# Reviewing a nanobody against a Sphingomonas DUF4878 protein

A phenylalanine on one of the target's helices stands out at this site, ringed by nonpolar side chains of the nanobody binder. The target is a DUF4878 domain-containing protein from Sphingomonas, possibly just one domain of it. All structures and binding effects here are computed and await testing at the bench.

Target sequence: MGAIAKGTRTMHIRPLVAAAALLALTACGQGPGDAVRAATEAAGRGQAAEALERIDPEIKATAGIFITPMLQDKARKAKAKGGVTSVTVEKIDQTDADHAVVTTVTRFGDGSTQTDTDKVRRVDGKWYITM

Starting nanobody: QVQLQESGGGLVQAGGSLRLSCAASGQTSSIFIMGWFRQAPGKEREFVALIRWSDGSTYYADSVQGRFTISRDNAETTVYLQMNSLKPEDTAVYYCAALGSGSWSLGLSNLYWGQGTQVTVSS

Numbering is sequential along each chain, with no antibody scheme. That phenylalanine is the target's Phe66, met by binder residues from the framework and all three CDR loops. The binder's CDR3 also reaches a hydrophobic patch around the target's Ile55 and Ile129, and hydrogen-bonds to its Lys74, Asp116 and Asp118. Each variant is made from the template, the best design so far, and compared with it.

## Tyrosine in place of Leu111

Swapped into the template, tyrosine in place of CDR3's Leu111 impairs predicted binding. Leucine touches the target's Met131, and the ring adds Phe66. However, the binder's Gly107 loses its backbone hydrogen bond to the target's Asp118, and its Leu108 leaves Ile59, suggesting that the extra bulk displaces the loop.

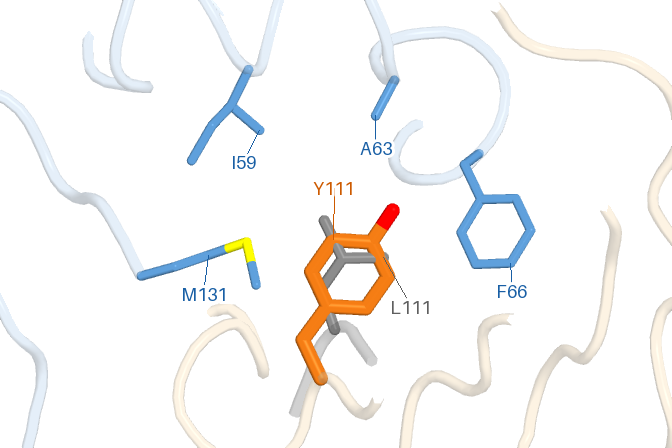
Tyrosine in place of Leu111 near the target's Ile59, Ala63, Phe66 and Met131, with the old side chain gray, the new one orange and target residues blue. The close-ups each come from a single predicted structure, whose polar contacts are dashed; a bond that most other predictions lack is treated as absent in the text.

## Glutamate in place of Ser101, glycine in place of Ser103

With glutamate in place of Ser101 and glycine in place of Ser103, both in CDR3, the complex shows improved predicted binding. Ser101 only grazes the target's Lys74, whereas glutamate forms a salt bridge with Lys77, albeit near the like-charged Asp73. Gly103 keeps the backbone hydrogen bond to Lys74 and replaces serine's side-chain contacts to the target's Asp116 with a backbone bond. This variant becomes the template.

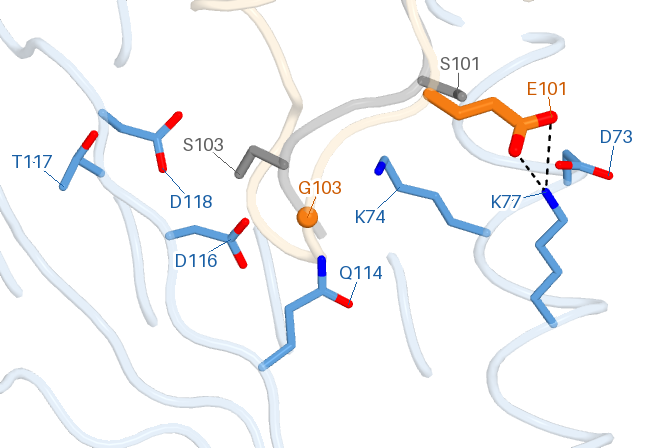
Glutamate in place of Ser101 and glycine in place of Ser103, with the target's Asp73, Lys74, Lys77, Asp116 and Asp118.

## Serine in place of Gly103

In this binder, serine in place of Gly103 leaves computed binding about the same. The backbone bond to the target's Lys74 persists, while that to Asp116 gives way to simple packing. Either small residue seems to fit, which points to position 101 as the likelier source of the previous gain. The template keeps glycine.

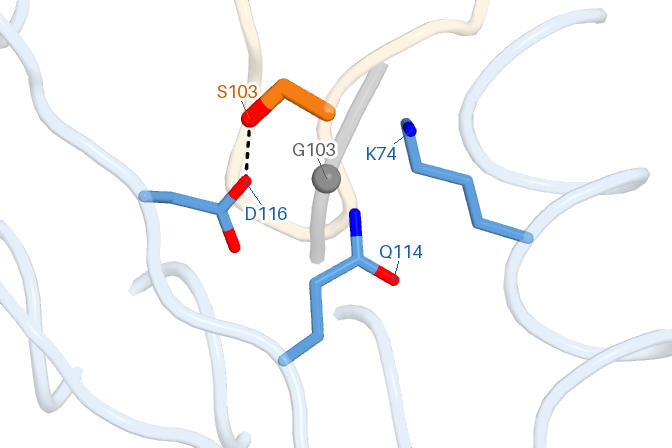
Serine in place of Gly103 beside the target's Lys74, Gln114 and Asp116.

## Proline in place of Leu99, alanine in place of Gly102, aspartate in place of Ser109

By the model's reckoning, the variant with proline in place of Leu99, alanine in place of Gly102 and aspartate in place of Ser109 is a far weaker binder. It cannot be placed reliably on the target. In the template, Leu99 rests against the target's Phe66 and Met70, while the other two positions contribute little contact. Proline and alanine both restrict the backbone and may distort CDR3, but no single substitution can be blamed.

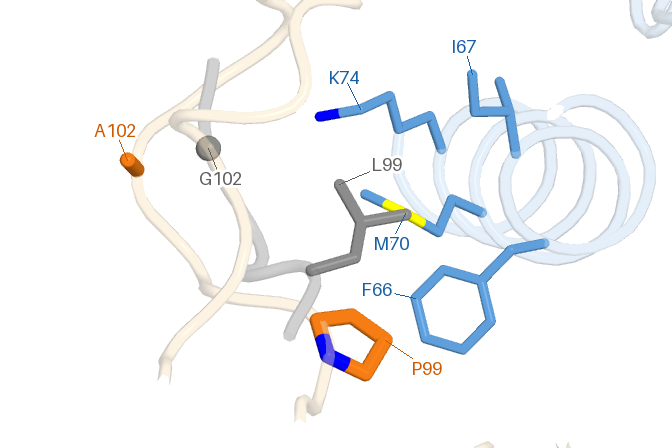
Proline in place of Leu99 and alanine in place of Gly102, with the target's Phe66, Ile67, Met70 and Lys74.

## Proline in place of Arg52

Introducing proline in place of CDR2's Arg52 does not appreciably alter predicted binding. In this template arginine only brushes the target's Pro69, so little is lost when proline makes no lasting contact. The binder's Leu99 picks up the target's Ile67, and the template stays as it is.

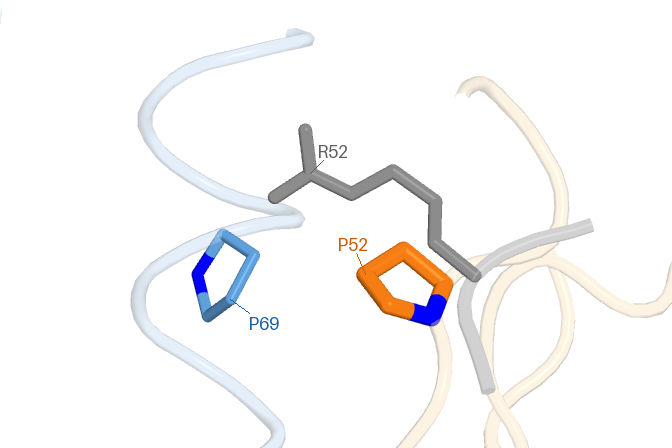
Proline in place of Arg52 near the target's Pro69.

## Tryptophan in place of Gly103, isoleucine in place of Leu106, tyrosine in place of Leu111

With tryptophan in place of Gly103, isoleucine in place of Leu106 and tyrosine in place of Leu111, the complex shows severely impaired predicted binding. No dependable placement emerges. Tyr111 is already unfavorable alone. Tryptophan may crowd the backbone bonds to the target's Lys74 and Asp116, and isoleucine's branching may fit poorly in leucine's pocket among Ala39, Ala51, Ile55, Leu71 and Ile129.

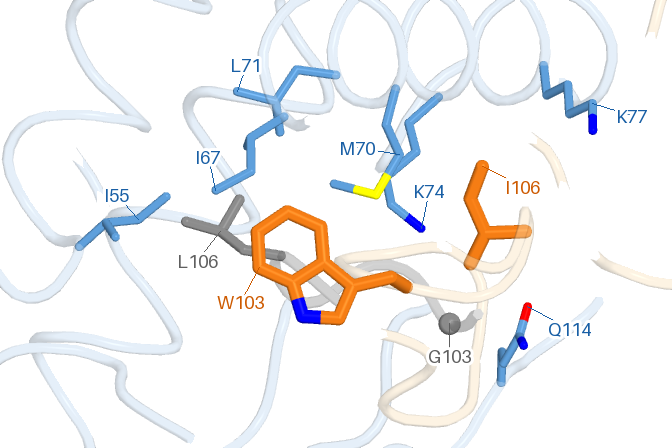
Isoleucine in place of Leu106 and tryptophan in place of Gly103, laid onto the earlier design's pose, with the target's Ile55, Leu71, Lys74 and Gln114.

## Isoleucine in place of Gly103, phenylalanine in place of Leu108

In this binder, isoleucine in place of Gly103 with phenylalanine in place of Leu108 sharply reduces modelled binding. Ile103 keeps the backbone bond to the target's Lys74 and touches Gln114, but loses the bond to Asp116. The binder's Phe108 retains leucine's partners on the target (Ile55, Ile59, Ile67, Ile129 and Thr130) and adds Met131. These contacts hardly explain so large a drop, though either position may be overfilled.

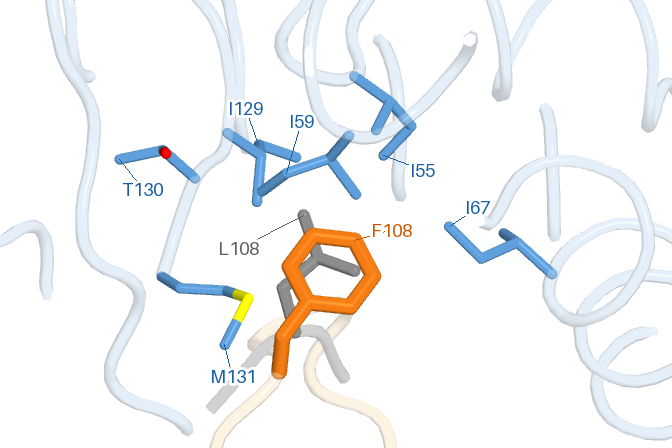
Phenylalanine in place of Leu108 among the target's Ile55, Ile59, Ile67, Ile129, Thr130 and Met131.

## Arginine in place of Leu99, methionine in place of Leu108

The variant with arginine in place of Leu99 and methionine in place of Leu108 is predicted to bind far more weakly. Arg99 keeps the target's Met70 but loses Phe66, and the binder's Phe37 and Arg45 come away from Thr62. Met108 holds leucine's contacts and adds the target's Met131. A charge on this nonpolar surface is a plausible cause, although methionine may share the blame.

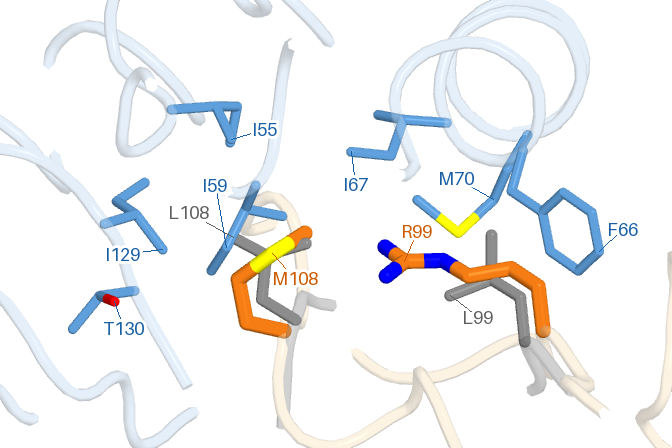
Methionine in place of Leu108 and arginine in place of Leu99, with the target's Ile55, Ile59, Phe66, Ile67 and Met70.

## Glycine in place of Ala98

Swapped into the template, glycine in place of CDR3's Ala98 makes little difference to computed binding. Both residues only skim the target's Phe66, so the methyl group appears dispensable. Alanine stays.

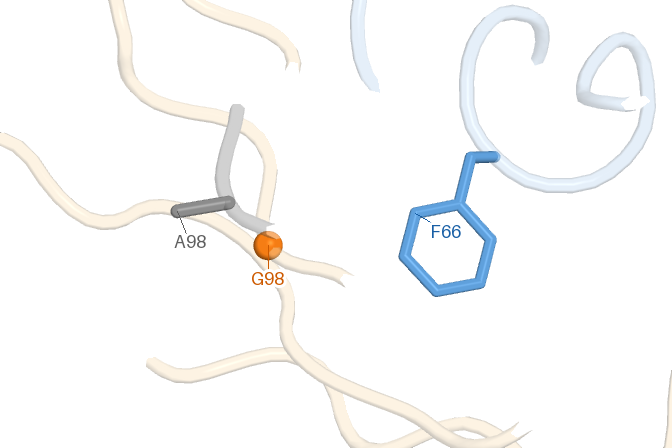
Glycine in place of Ala98 near the target's Phe66.

## Methionine in place of Ile33, tyrosine in place of Leu106, valine in place of Leu108

With methionine in place of Ile33, tyrosine in place of Leu106 and valine in place of Leu108, predicted binding is impaired. Met33, in CDR1, keeps the target's Phe66 and Pro69. Tyr106 trades the target's Ala39 and Ala51 for Ile67 and Met70, and the shorter Val108 reaches only Ile55 and Ile59. The binder's Phe37 and Tyr59 also lose the target's Thr62 and Ile65, respectively. Poorer filling of the hydrophobic patch is a reasonable explanation for the combined effect.

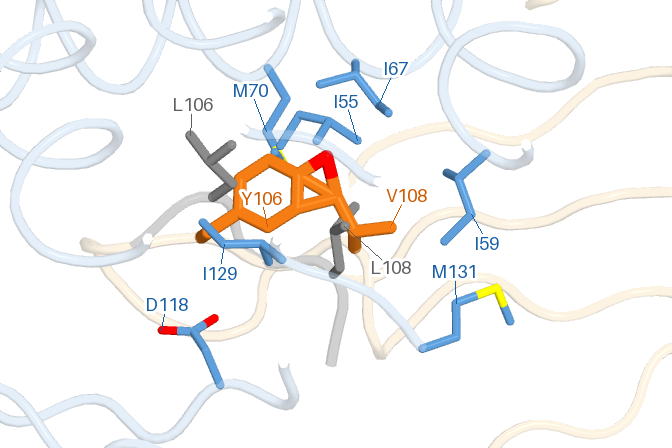
Tyrosine in place of Leu106 and valine in place of Leu108, with the target's Ile55, Ile59, Ile67, Met70 and Ile129.

## Tyrosine in place of Leu99

In this binder, tyrosine in place of Leu99 leaves expected binding essentially unchanged. The ring lies against the target's Phe66 and Met70 just as leucine does, so a sizeable uncharged side chain of either shape seems to serve. Leucine is retained.

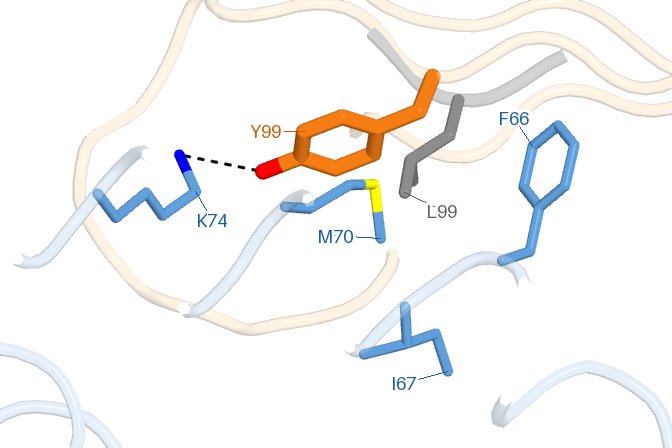
Tyrosine in place of Leu99 beside the target's Phe66, Ile67, Met70 and Lys74.

## Phenylalanine in place of Trp104

By the model's reckoning, the variant with phenylalanine in place of CDR3's Trp104 is a stronger binder. Both rings contact the target's Lys74, Ala78, Thr106, Phe108 and Gln114. Phenylalanine gives up Lys77 but reaches Thr40, Gly44 and Val84, and adds a backbone bond to Lys74 alongside that to Asp116. The smaller ring probably seats deeper between the target's helices and strands. The binder's Arg52 also settles against the target's Pro69, and this variant becomes the template.

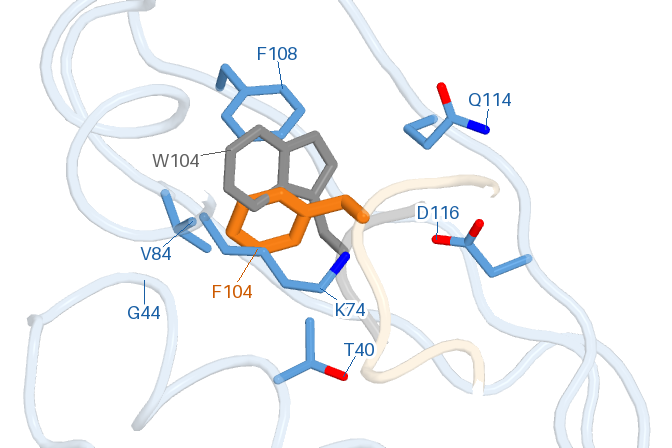
Phenylalanine in place of Trp104 among the target's Thr40, Gly44, Lys74, Val84, Phe108, Gln114 and Asp116.

## Tryptophan in place of Leu106

Putting tryptophan in place of Leu106 impairs predicted binding. It keeps the target's Ala39, Leu71 and Ile129 and gains a backbone bond to Asp118, but loses Ile55. The broad, flat ring seems to match this aliphatic pocket less well than leucine.

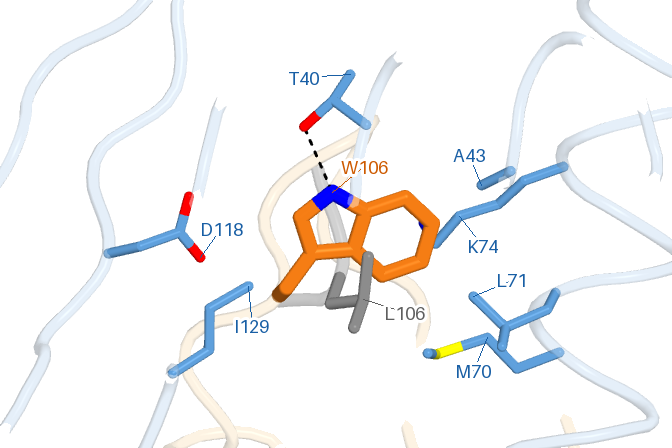
Tryptophan in place of Leu106 with the target's Thr40, Ala43, Leu71, Asp118 and Ile129.

## Glutamine in place of Glu101

With glutamine in place of Glu101, the complex shows roughly unchanged computed binding. In this template's model, glutamate sits near the target's like-charged Asp73 without the Lys77 salt bridge. Glutamine hydrogen-bonds to Asp73 instead, so the charge itself appears unnecessary. Glutamate stays.

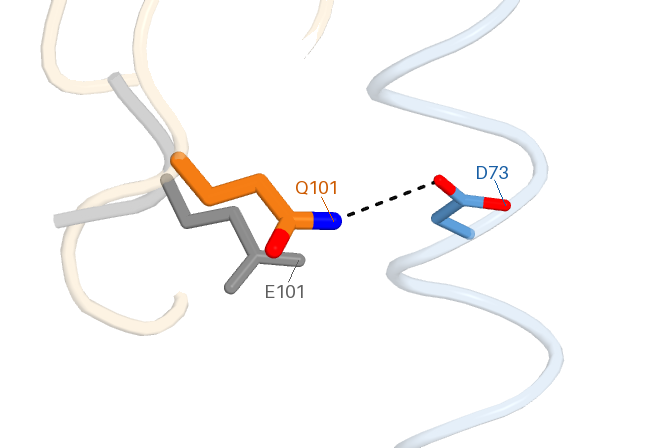
Glutamine in place of Glu101 beside the target's Asp73.

## Asparagine in place of Gly107

In this binder, asparagine in place of CDR3's Gly107 boosts predicted binding. Both make the same backbone bond to the target's Asp118, so the contacts do not explain the gain. Asparagine might steady the loop, since it tolerates some of glycine's unusual backbone angles with less flexibility. It joins the template.

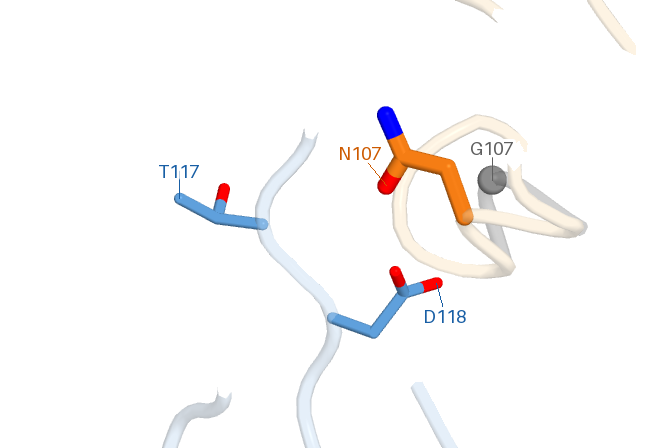
Asparagine in place of Gly107 beside the target's Thr117 and Asp118.

## Alanine in place of Ile33, lysine in place of Arg52, arginine in place of Gly100

The variant with alanine in place of Ile33, lysine in place of Arg52 and arginine in place of Gly100 is modelled as a stronger binder. Ala33 gives up the target's Pro69 and only grazes Phe66. Lys52 leans on Pro69, replacing arginine's hydrogen bond to the target's Gln72. Arg100, like glycine, scarcely reaches the target's Met70. The binder's Leu111 gains Phe66 while its Leu50 loses Ile65. Repacking around Phe66 may help, but credit cannot be divided, and all three substitutions enter the template.

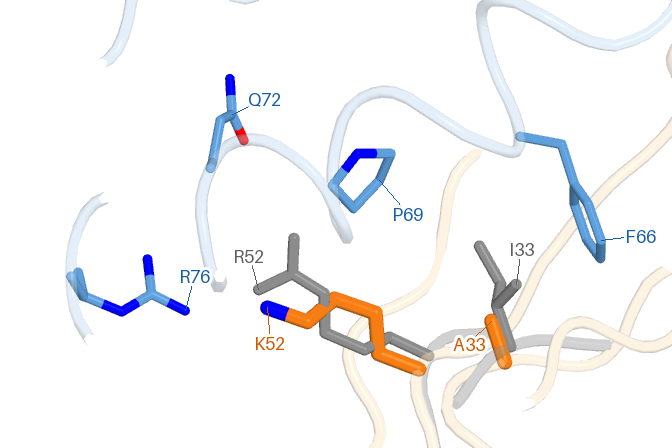
Lysine in place of Arg52 and alanine in place of Ile33, with the target's Phe66, Pro69, Gln72 and Arg76.

## Tryptophan in place of Phe104

Swapped into the template, tryptophan in place of Phe104 greatly impairs predicted binding. It keeps both backbone bonds and regains the target's Lys77, but loses Thr40 and Gly44. The binder's Ser105 also loses its backbone bond to Lys74, and its Leu106 leaves Ala39. The larger ring seems to sit shallower and lift its neighbors, in agreement with the earlier comparison. Phenylalanine stays.

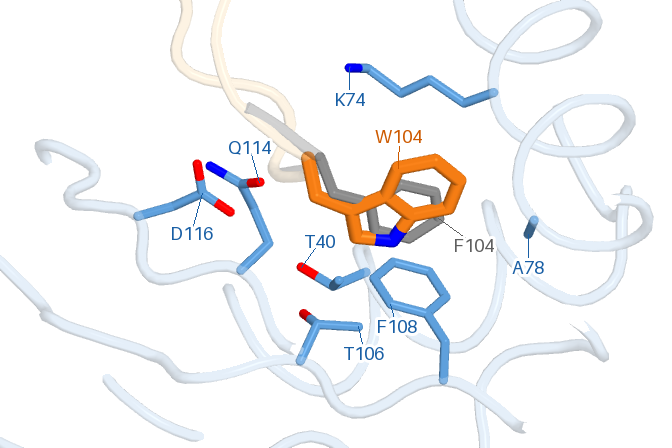
Tryptophan in place of Phe104 among the target's Thr40, Lys74, Ala78, Thr106, Phe108, Gln114 and Asp116.

## The resulting design

The best design carries Ala33, Lys52, Arg100, Glu101, Gly103, Phe104 and Asn107. It is predicted to bind far better than the starting nanobody, and its interface is modelled with confidence.

Final nanobody: QVQLQESGGGLVQAGGSLRLSCAASGQTSSIFAMGWFRQAPGKEREFVALIKWSDGSTYYADSVQGRFTISRDNAETTVYLQMNSLKPEDTAVYYCAALREGGFSLNLSNLYWGQGTQVTVSS

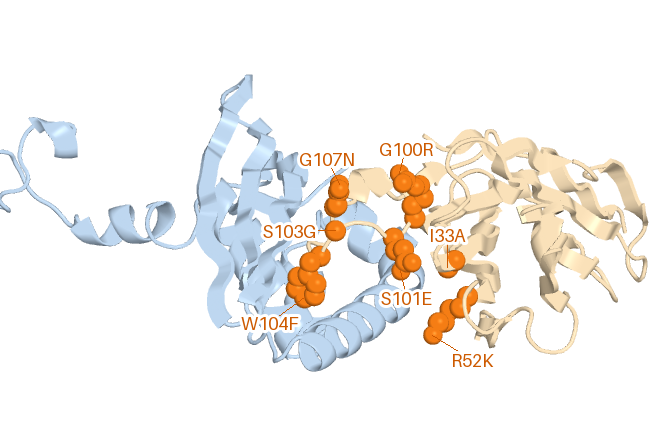
The whole final complex, with the target pale blue, the binder pale orange and side chains that differ from the start as orange spheres.

## What this target wants from a binder

The predictions favor a CDR3 whose hydrophobic side chains are closely matched in size to their pockets. Phenylalanine is preferred at binder position 104, reaching the target's Thr40, Gly44 and Val84. Leucine suits 106, against the target's Ala39, Ile55, Leu71 and Ile129, and also 108, against Ile55, Ile59 and Ile67, although alternatives at 108 appear only in combinations.

The models also favor nonpolar cover for the target's Phe66 and its helix, supplied by the binder's Phe32, Phe37, Phe47, Leu50, Leu111 and a leucine or tyrosine at 99. Backbone hydrogen bonds from binder positions 103 to 107 hold the target's Lys74, Asp116 and Asp118, with glycine or serine at 103 and asparagine at 107. Glutamate or glutamine serves at 101, and positions 52 and 98 tolerate change.

The predictions argue against tryptophan at 104 or 106 and tyrosine at 111. On the weaker evidence of combined substitutions, they also discourage bulk at 103 and proline or arginine at 99.